The target was a bacterial DUF488 domain-containing protein.

Target sequence: MKTGYFKQIDDNLKMGYVSISMYPSKNKNVLFEFKSLAPNWKLDQMLKAKNITETDFEKEYLVQLNYLNANTIFEEINFLTGGKEPILMTHGNKTSFCHRHILAKWFENELGIEIDEFKIGTVKRSNGYMKKITQKRLFENE

Starting nanobody (VHH), numbered sequentially along the chain: QVQLQESGGGLVQAGGSLRLSCAASGNDISSDSVGWYRQAPGKEREFVAAILLGGETFYADSVKGRFTISRDNAKNTVYLQMNSLKPEDTAVYYCASKSNPYWGQGTQVTVSS

The two are predicted to dock like this:
Amino acid sequence: MKTGYFKQIDDNLKMGYVSISMYPSKNKNVLFEFKSLAPNWKLDQMLKAKNITETDFEKEYLVQLNYLNANTIFEEINFLTGGKEPILMTHGNKTSFCHRHILAKWFENELGIEIDEFKIGTVKRSNGYMKKITQKRLFENE
Amino acid sequence: QVQLQESGGGLVQAGGSLRLSCAASGNDISSDSVGWYRQAPGKEREFVAAILLGGETFYADSVKGRFTISRDNAKNTVYLQMNSLKPEDTAVYYCASKSNPYWGQGTQVTVSS
């Protein structure tokens, strides 16, 4: 299971693309919408209107997620994609705040698994953002 | 063990309707999640519709508004009602459940123009 954003979809690459957005995707390769993982519309509207901070959004979105059983949701999505690797998709991009990063970290914490970003690889996720992991060994330059 | 049997496929003209059945023998399908998938020649198997344990339904965008998934607990059966059929809907249709995540033989649906 990975996360990604709709602009990454290549029509020649058939993956288990699943929308976790409140807003429809126009991409025909998206299999279905899993809206229980999308932020509720009030929370999304309040962030867009700047009535709440990103920190407040994260707290409330985690409250929403914590009503769900992570293992049950993970297994249901893997079932629904019919053996294709699920990629949980949003309207986001590489650098913006996005609930997919909060969701990925929630799955990692609840299940002890790694959730990579599609076409990017392993990332560090914090506060609704991602950074690509780059490691330098202290002694490899010697 | 749970065994799933697809039925109800056939030849139909564009604009027509079919109802597919996913009948379970053994375990009660009413406490399970059931999905319909299809595979056209030269294409990969794709998601069509599902009904989850809690009754929540999911549809592929290509079938929304035309297909309806439902459950009949008395008959231990899940149905896929397919209306306004198009030639693009031509495929072998498979059902699977969360407790029986294996592909069967499927049922052929052929939509002629």

All structures and effects on binding described here were predicted by computation, not measured.

The first mutant combined G35T in CDR1 with L52F in CDR2. In the starting nanobody, which served as the reference, G35 had grazed target F79 and L52 had rested against target L80, both helix residues. The pair was computed to be unfavorable and was dropped. No reliable binding arrangement emerged. Both substitutions added bulk near the helix, so crowding was a possible cause, although neither could be blamed individually.

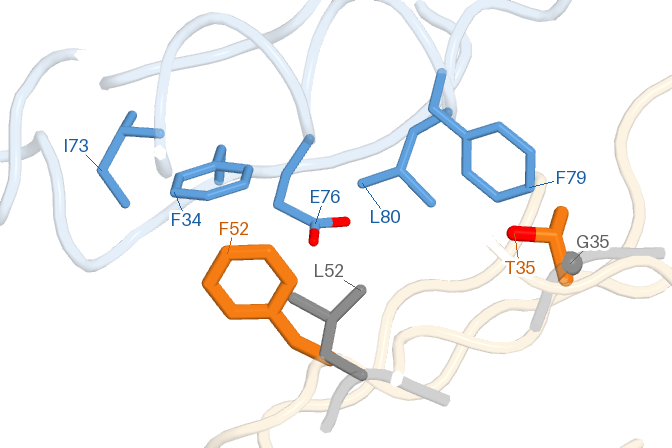
G35T and L52F near target F34, I73, E76, F79 and L80, with old side chains in gray, new ones in orange and target residues in blue. Here and below, any dashes link polar atoms that lie close in one sampled model; the text counts only contacts that most of the models share.

S33G in CDR1 was next paired with A96R in CDR3. Binder S33 had packed against target F79, which A96 had only just reached. This mutant was far superior by the score and became the reference. R96 hydrogen-bonded to the backbone of F79 and lay against target F79 and G82, while G33 kept only a faint contact with F79. Elsewhere, binder Y37 gained a hydrogen bond to the backbone of target L80 and binder L52 gained packing with target E76 and F79, although binder K98 lost its salt bridge to target E75. Arginine offers both a long packing surface and hydrogen-bond donors, which plausibly suited the end of the helix, but its contribution was not separated from that of S33G.

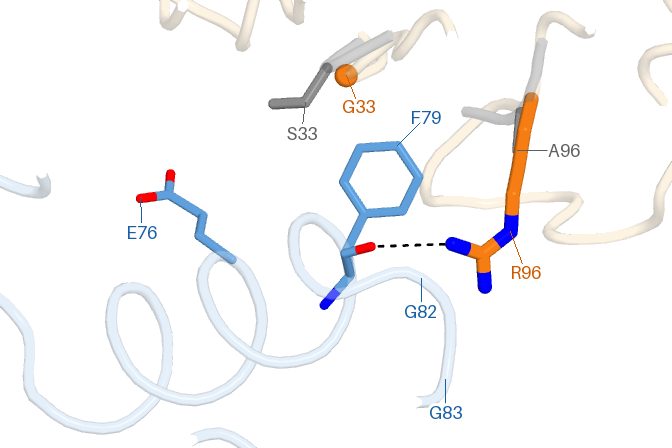
S33G and A96R beside target E76, F79, G82 and G83.

The substitution K98D reversed the charge of a CDR3 lysine that lay against target E75 and F79. It was computed to be strongly unfavorable, and the lysine was kept. The mutant could not be placed on the target with confidence. A short, acidic side chain would probably have been repelled by target E75 and E76, besides offering less surface to F79.

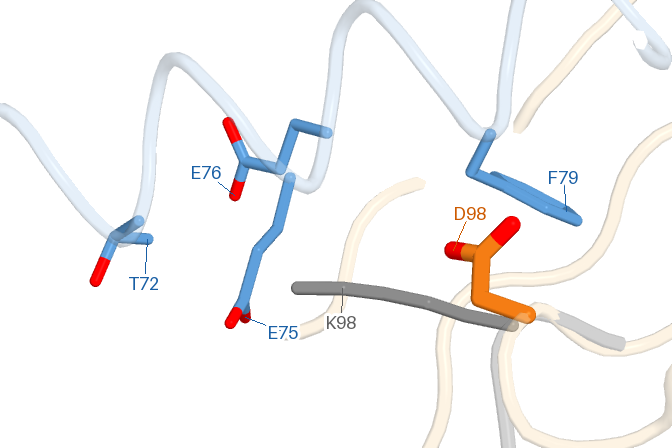
K98D laid onto the earlier design's pose, with target T72, E75, E76 and F79.

In CDR2, L53S replaced a leucine that had no persistent contact with the target. The score ranked this mutant as superior, and it became the reference, now carrying S33G, L53S and A96R. Serine made no lasting contact either, but the salt bridge between binder K98 and target E75 returned. Any benefit was presumably indirect, since the contacts at position 53 did not explain it.

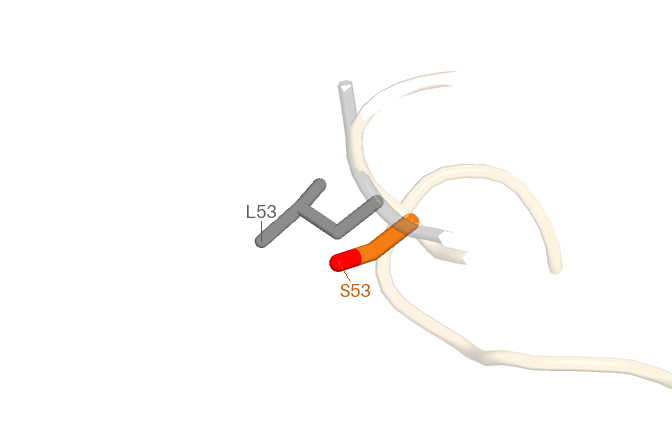
L53S, with no target residue close enough to be drawn.

G33L and R96I introduced two aliphatic side chains. Binder G33 had scarcely met target F79, whereas R96 had bonded to its backbone and packed against both F79 and G82. The double mutant proved far inferior by the score. L33 contacted target E76 and F79, and I96 still touched F79, but the hydrogen bond and the G82 contact were gone. Binder L52 also lost F79, and binder W103 lost G82. An isoleucine side chain cannot donate a hydrogen bond, which offered a likely explanation, though the bulk of L33 may have contributed.

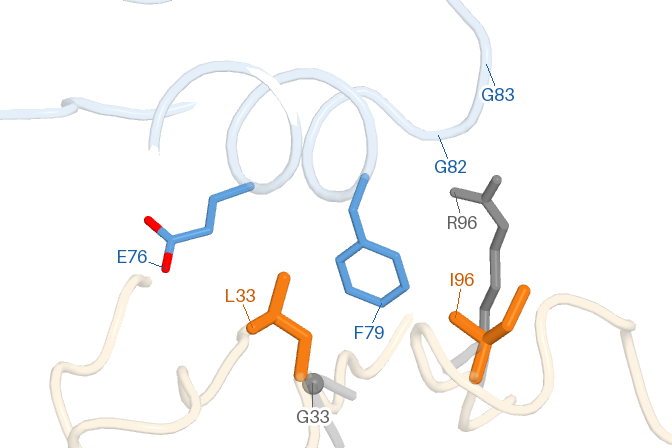
G33L and R96I with target E76, F79, G82 and G83.

Another mutant joined G33T to K98R. The glycine had been in marginal contact with target F79, and the lysine had packed against F79 while forming a salt bridge with target E75. The score was essentially unchanged, so the reference stood. T33 hydrogen-bonded to target E76 and packed against E76 and F79, while R98 paired with both E75 and E76. Losses elsewhere may have offset these gains: binder Y37 gave up its hydrogen bond to the F79 backbone, and binder L52 exchanged its contacts with E76 and F79 for target L80.

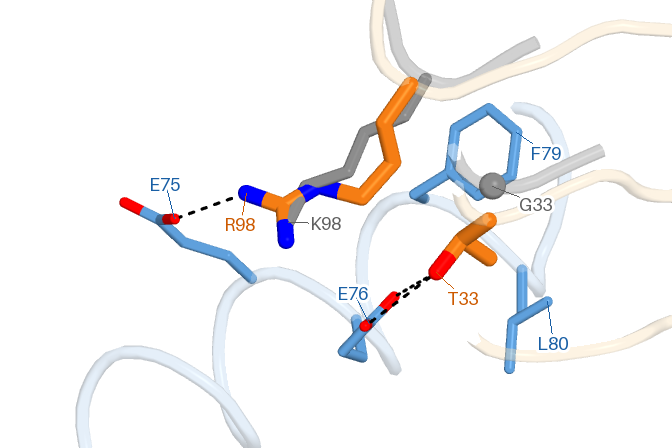
G33T and K98R near target E75, E76, F79 and L80.

F58I altered a CDR2 residue whose ring had lain against target F32, F34 and L80. The substitution was computed to be neutral and was not adopted at this step. Isoleucine retained the two phenylalanines but not L80, which was now contacted by binder Y37 and L52, the latter leaving target F79. A branched aliphatic side chain therefore seemed an adequate partner for this aromatic patch.

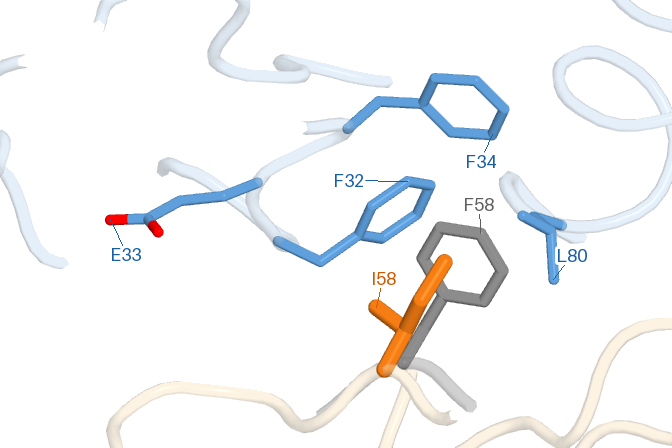
F58I beside target F32, E33, F34 and L80.

With K98L, a hydrophobic residue replaced the lysine that had paired with target E75 and leaned on F79. The computed effect was strongly unfavorable. The binder shifted, so that L98 packed against target F34 and its backbone hydrogen-bonded to target K35 and S36. These contacts lay away from the residue's former site, suggesting that a positive charge at position 98 helped to locate CDR3 on the acidic part of the helix.

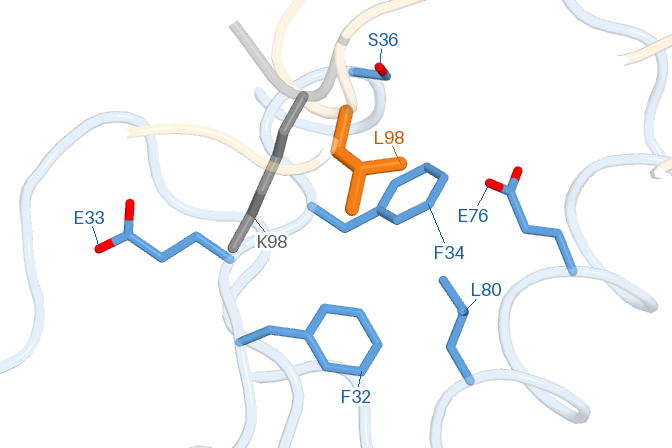
K98L with the old binder laid onto the new pose, showing target F32, E33, F34, S36, E76 and L80.

G33T and F58I were then made together. In the reference, G33 had only brushed target F79, and F58 had covered target F32, F34 and L80. The combination was computed to be favorable, and both substitutions joined L53S and A96R in a new reference. T33 again hydrogen-bonded to target E76 and packed against E76 and F79, while I58 held F32 and F34. Binder Y37 gained packing with L80 and binder P101 with F79, although L52 lost F79. Threonine's hydroxyl and methyl groups appeared well matched to a carboxylate beside an aromatic ring. Because F58I alone and G33T with K98R had each been neutral, the benefit seemed to depend on the combination.

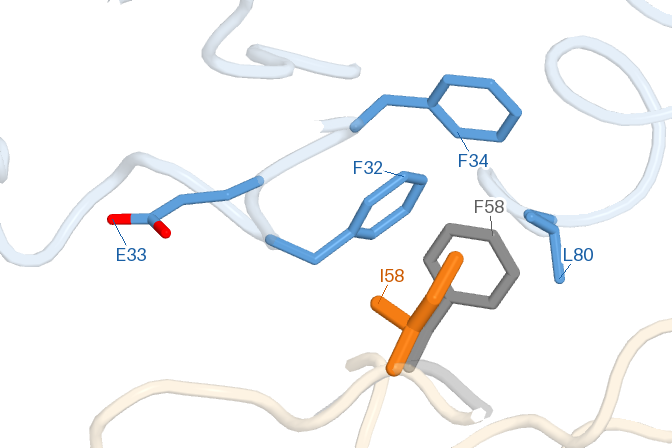
The F58I site of the double mutant, with target F32, E33, F34 and L80.

L52D put a carboxylate in place of the CDR2 leucine that packed against target E76 and L80. By the score, the mutant was inferior to the reference. D52 sat close to the like charge of E76 without reproducing the leucine's packing, and the salt bridge from binder K98 to target E75 disappeared. Repulsion and the loss of nonpolar surface probably both played a part.

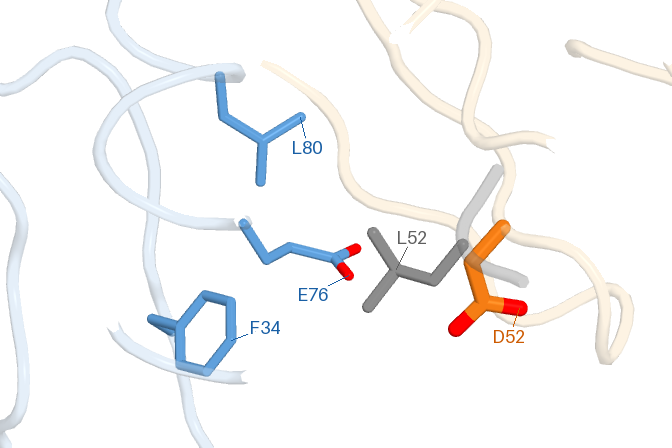
L52D near target F34, E76 and L80.

K98R was examined alone, replacing a lysine that touched target E75 and F79 and formed a salt bridge with E75. It made no appreciable difference to the score, and lysine was retained. Arginine formed salt bridges with both target E75 and E76 and packed against E76 and F79. Either cation apparently satisfied this site, perhaps because an added ion pair near solvent returns little more than it costs in lost hydration.

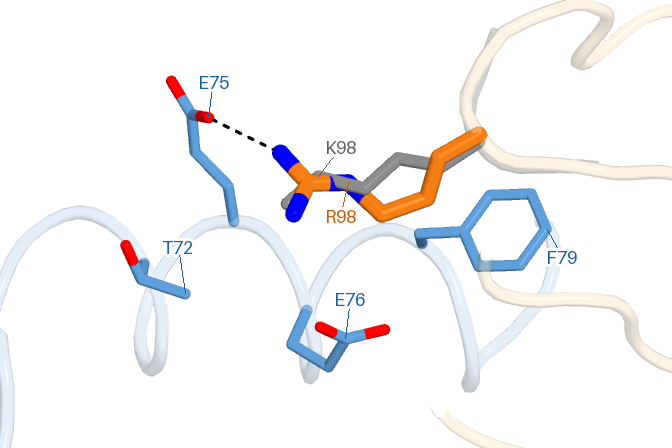
K98R with target T72, E75, E76 and F79.

Two CDR2 substitutions, A50L and I58V, followed. Binder A50 had made a glancing contact with target L80, and I58 had rested on target F32 and F34. Together they were computed to be highly unfavorable. The prediction gave no dependable complex from which to read new contacts. Leucine may have been too large for the space at position 50, or valine too short to cover the phenylalanines, and this mutant could not distinguish the two.

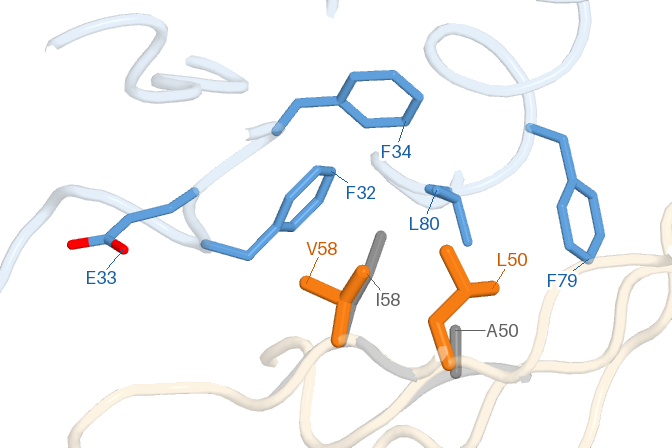
A50L and I58V laid onto the earlier design's pose, with target F32, E33, F34, F79 and L80.

S53L restored the original leucine where the serine now lay just within reach of target E76. The reversion scored on a par with the reference, which kept its serine. Leucine likewise only skimmed E76. The earlier advantage of serine thus did not reappear in this background, which argued against a specific interaction at this peripheral position.

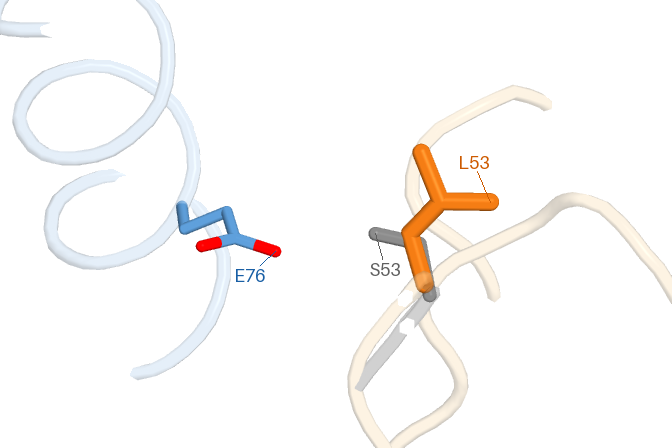
S53L beside target E76.

Within CDR3, K98R was combined with N100S. The lysine had engaged target E75 and F79, whereas the asparagine had no regular partner on the target. The computed effect was neutral, and neither substitution was kept. R98 packed against E75 and F79 and formed salt bridges with E75 and E76, while S100 found no stable contact. The result was consistent with a conservative exchange at one site and an uninvolved side chain at the other.

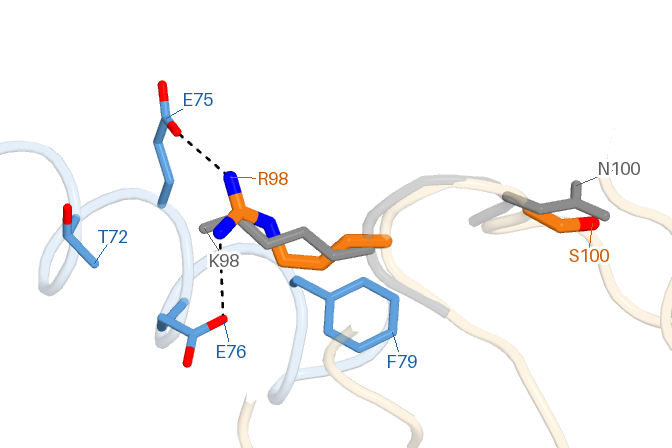
K98R and N100S near target T72, E75, E76 and F79.

N100S was also made by itself, changing only the asparagine that lacked a consistent target contact. The score stayed about level, and the reference was unchanged. Serine remained unengaged, and binder K98 lost its packing against target E75 while keeping the salt bridge. The choice between these small polar residues appeared to matter little.

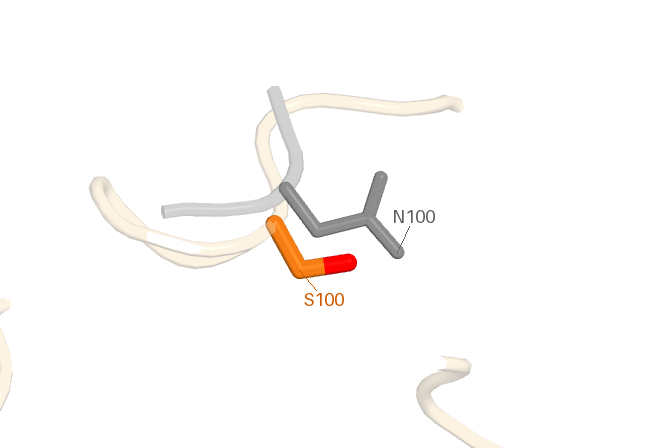
N100S, with no target residue near enough to be shown.

G55N in CDR2 was paired with K98R. The glycine had made no sustained contact, while the lysine had lain against target F79 and formed its ion pair with target E75. This mutant was neither superior nor inferior by the score and was set aside. N55 did not engage the target, and R98 once more bridged E75 and E76 while packing against E75 and F79. Reaching the second glutamate again seemed to bring no net advantage.

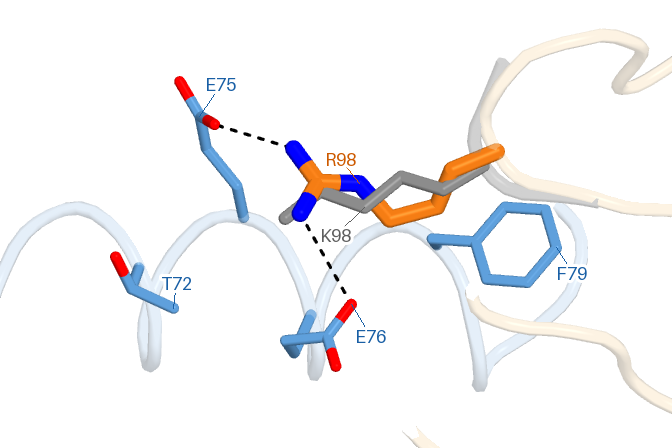
The K98R site of the double mutant, with target T72, E75, E76 and F79.

A50L in CDR2 was combined with S97A in CDR3. Both original residues had touched the helix only lightly, A50 at target L80 and S97 at target F79. The mutant was far inferior by the score. The nanobody adopted a different pose, with L50 against target F32 and A97 just grazing that residue. Both mutants containing A50L had fared very poorly, suggesting that the original arrangement left little room at position 50, although the substitution was never tested alone.

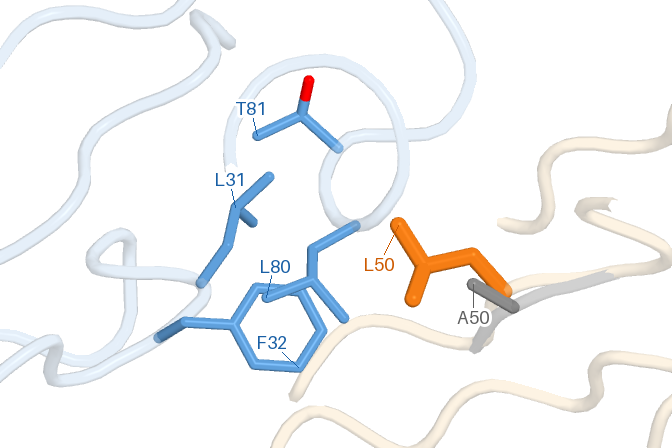
A50L with the old binder laid onto the new pose, showing target L31, F32, L80 and T81.

The best design overall was the reference established by G33T with F58I. It differed from the starting nanobody by S33T, L53S, F58I and A96R, was far superior to it by the score, and had a confidently predicted interface.

Final sequence: QVQLQESGGGLVQAGGSLRLSCAASGNDISSDTVGWYRQAPGKEREFVAAILSGGETIYADSVKGRFTISRDNAKNTVYLQMNSLKPEDTAVYYCRSKSNPYWGQGTQVTVSS

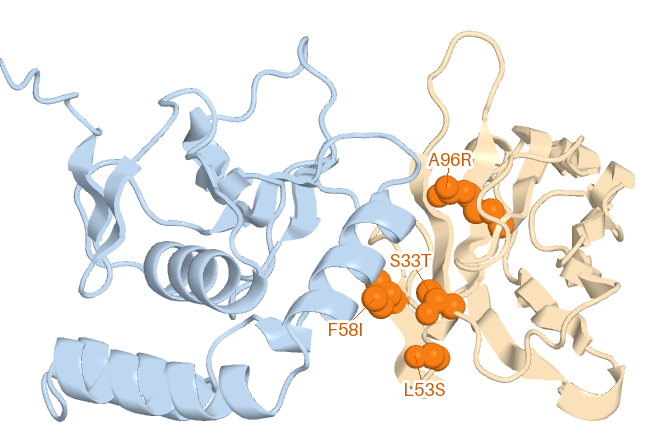
The whole final complex, with the target in pale blue, the binder in pale orange and the side chains that differ from the start as orange spheres.

The predictions favored a binder that covered target F79 and L80 and supplied hydrogen-bond donors to their backbone. Binder R96 and Y37 filled this role, supported by P101 against F79 and W103 against target G82. At the acidic part of the helix, they favored a cation at binder position 98, with lysine and arginine about equal, and leucine at 52 against target E76 and L80. Threonine at 33 added a hydrogen bond to E76 and was favorable in company with isoleucine at 58. The aromatic loop residues F32 and F34 of the target were met by hydrophobic side chains, binder F47 and I58. Framework residues E44 and K64 formed salt bridges with target K84 and E33, respectively, although their importance was not tested.

The predictions disfavored aspartate at binder position 52 or 98 and the exchange of the charge at 98 for leucine. On the less certain evidence of double mutants, they also argued against replacing R96 with an aliphatic residue and against adding bulk at 50, or at 35 and 52 together. Positions 53, 55 and 100 made little or no contact with the target and showed no consistent preference.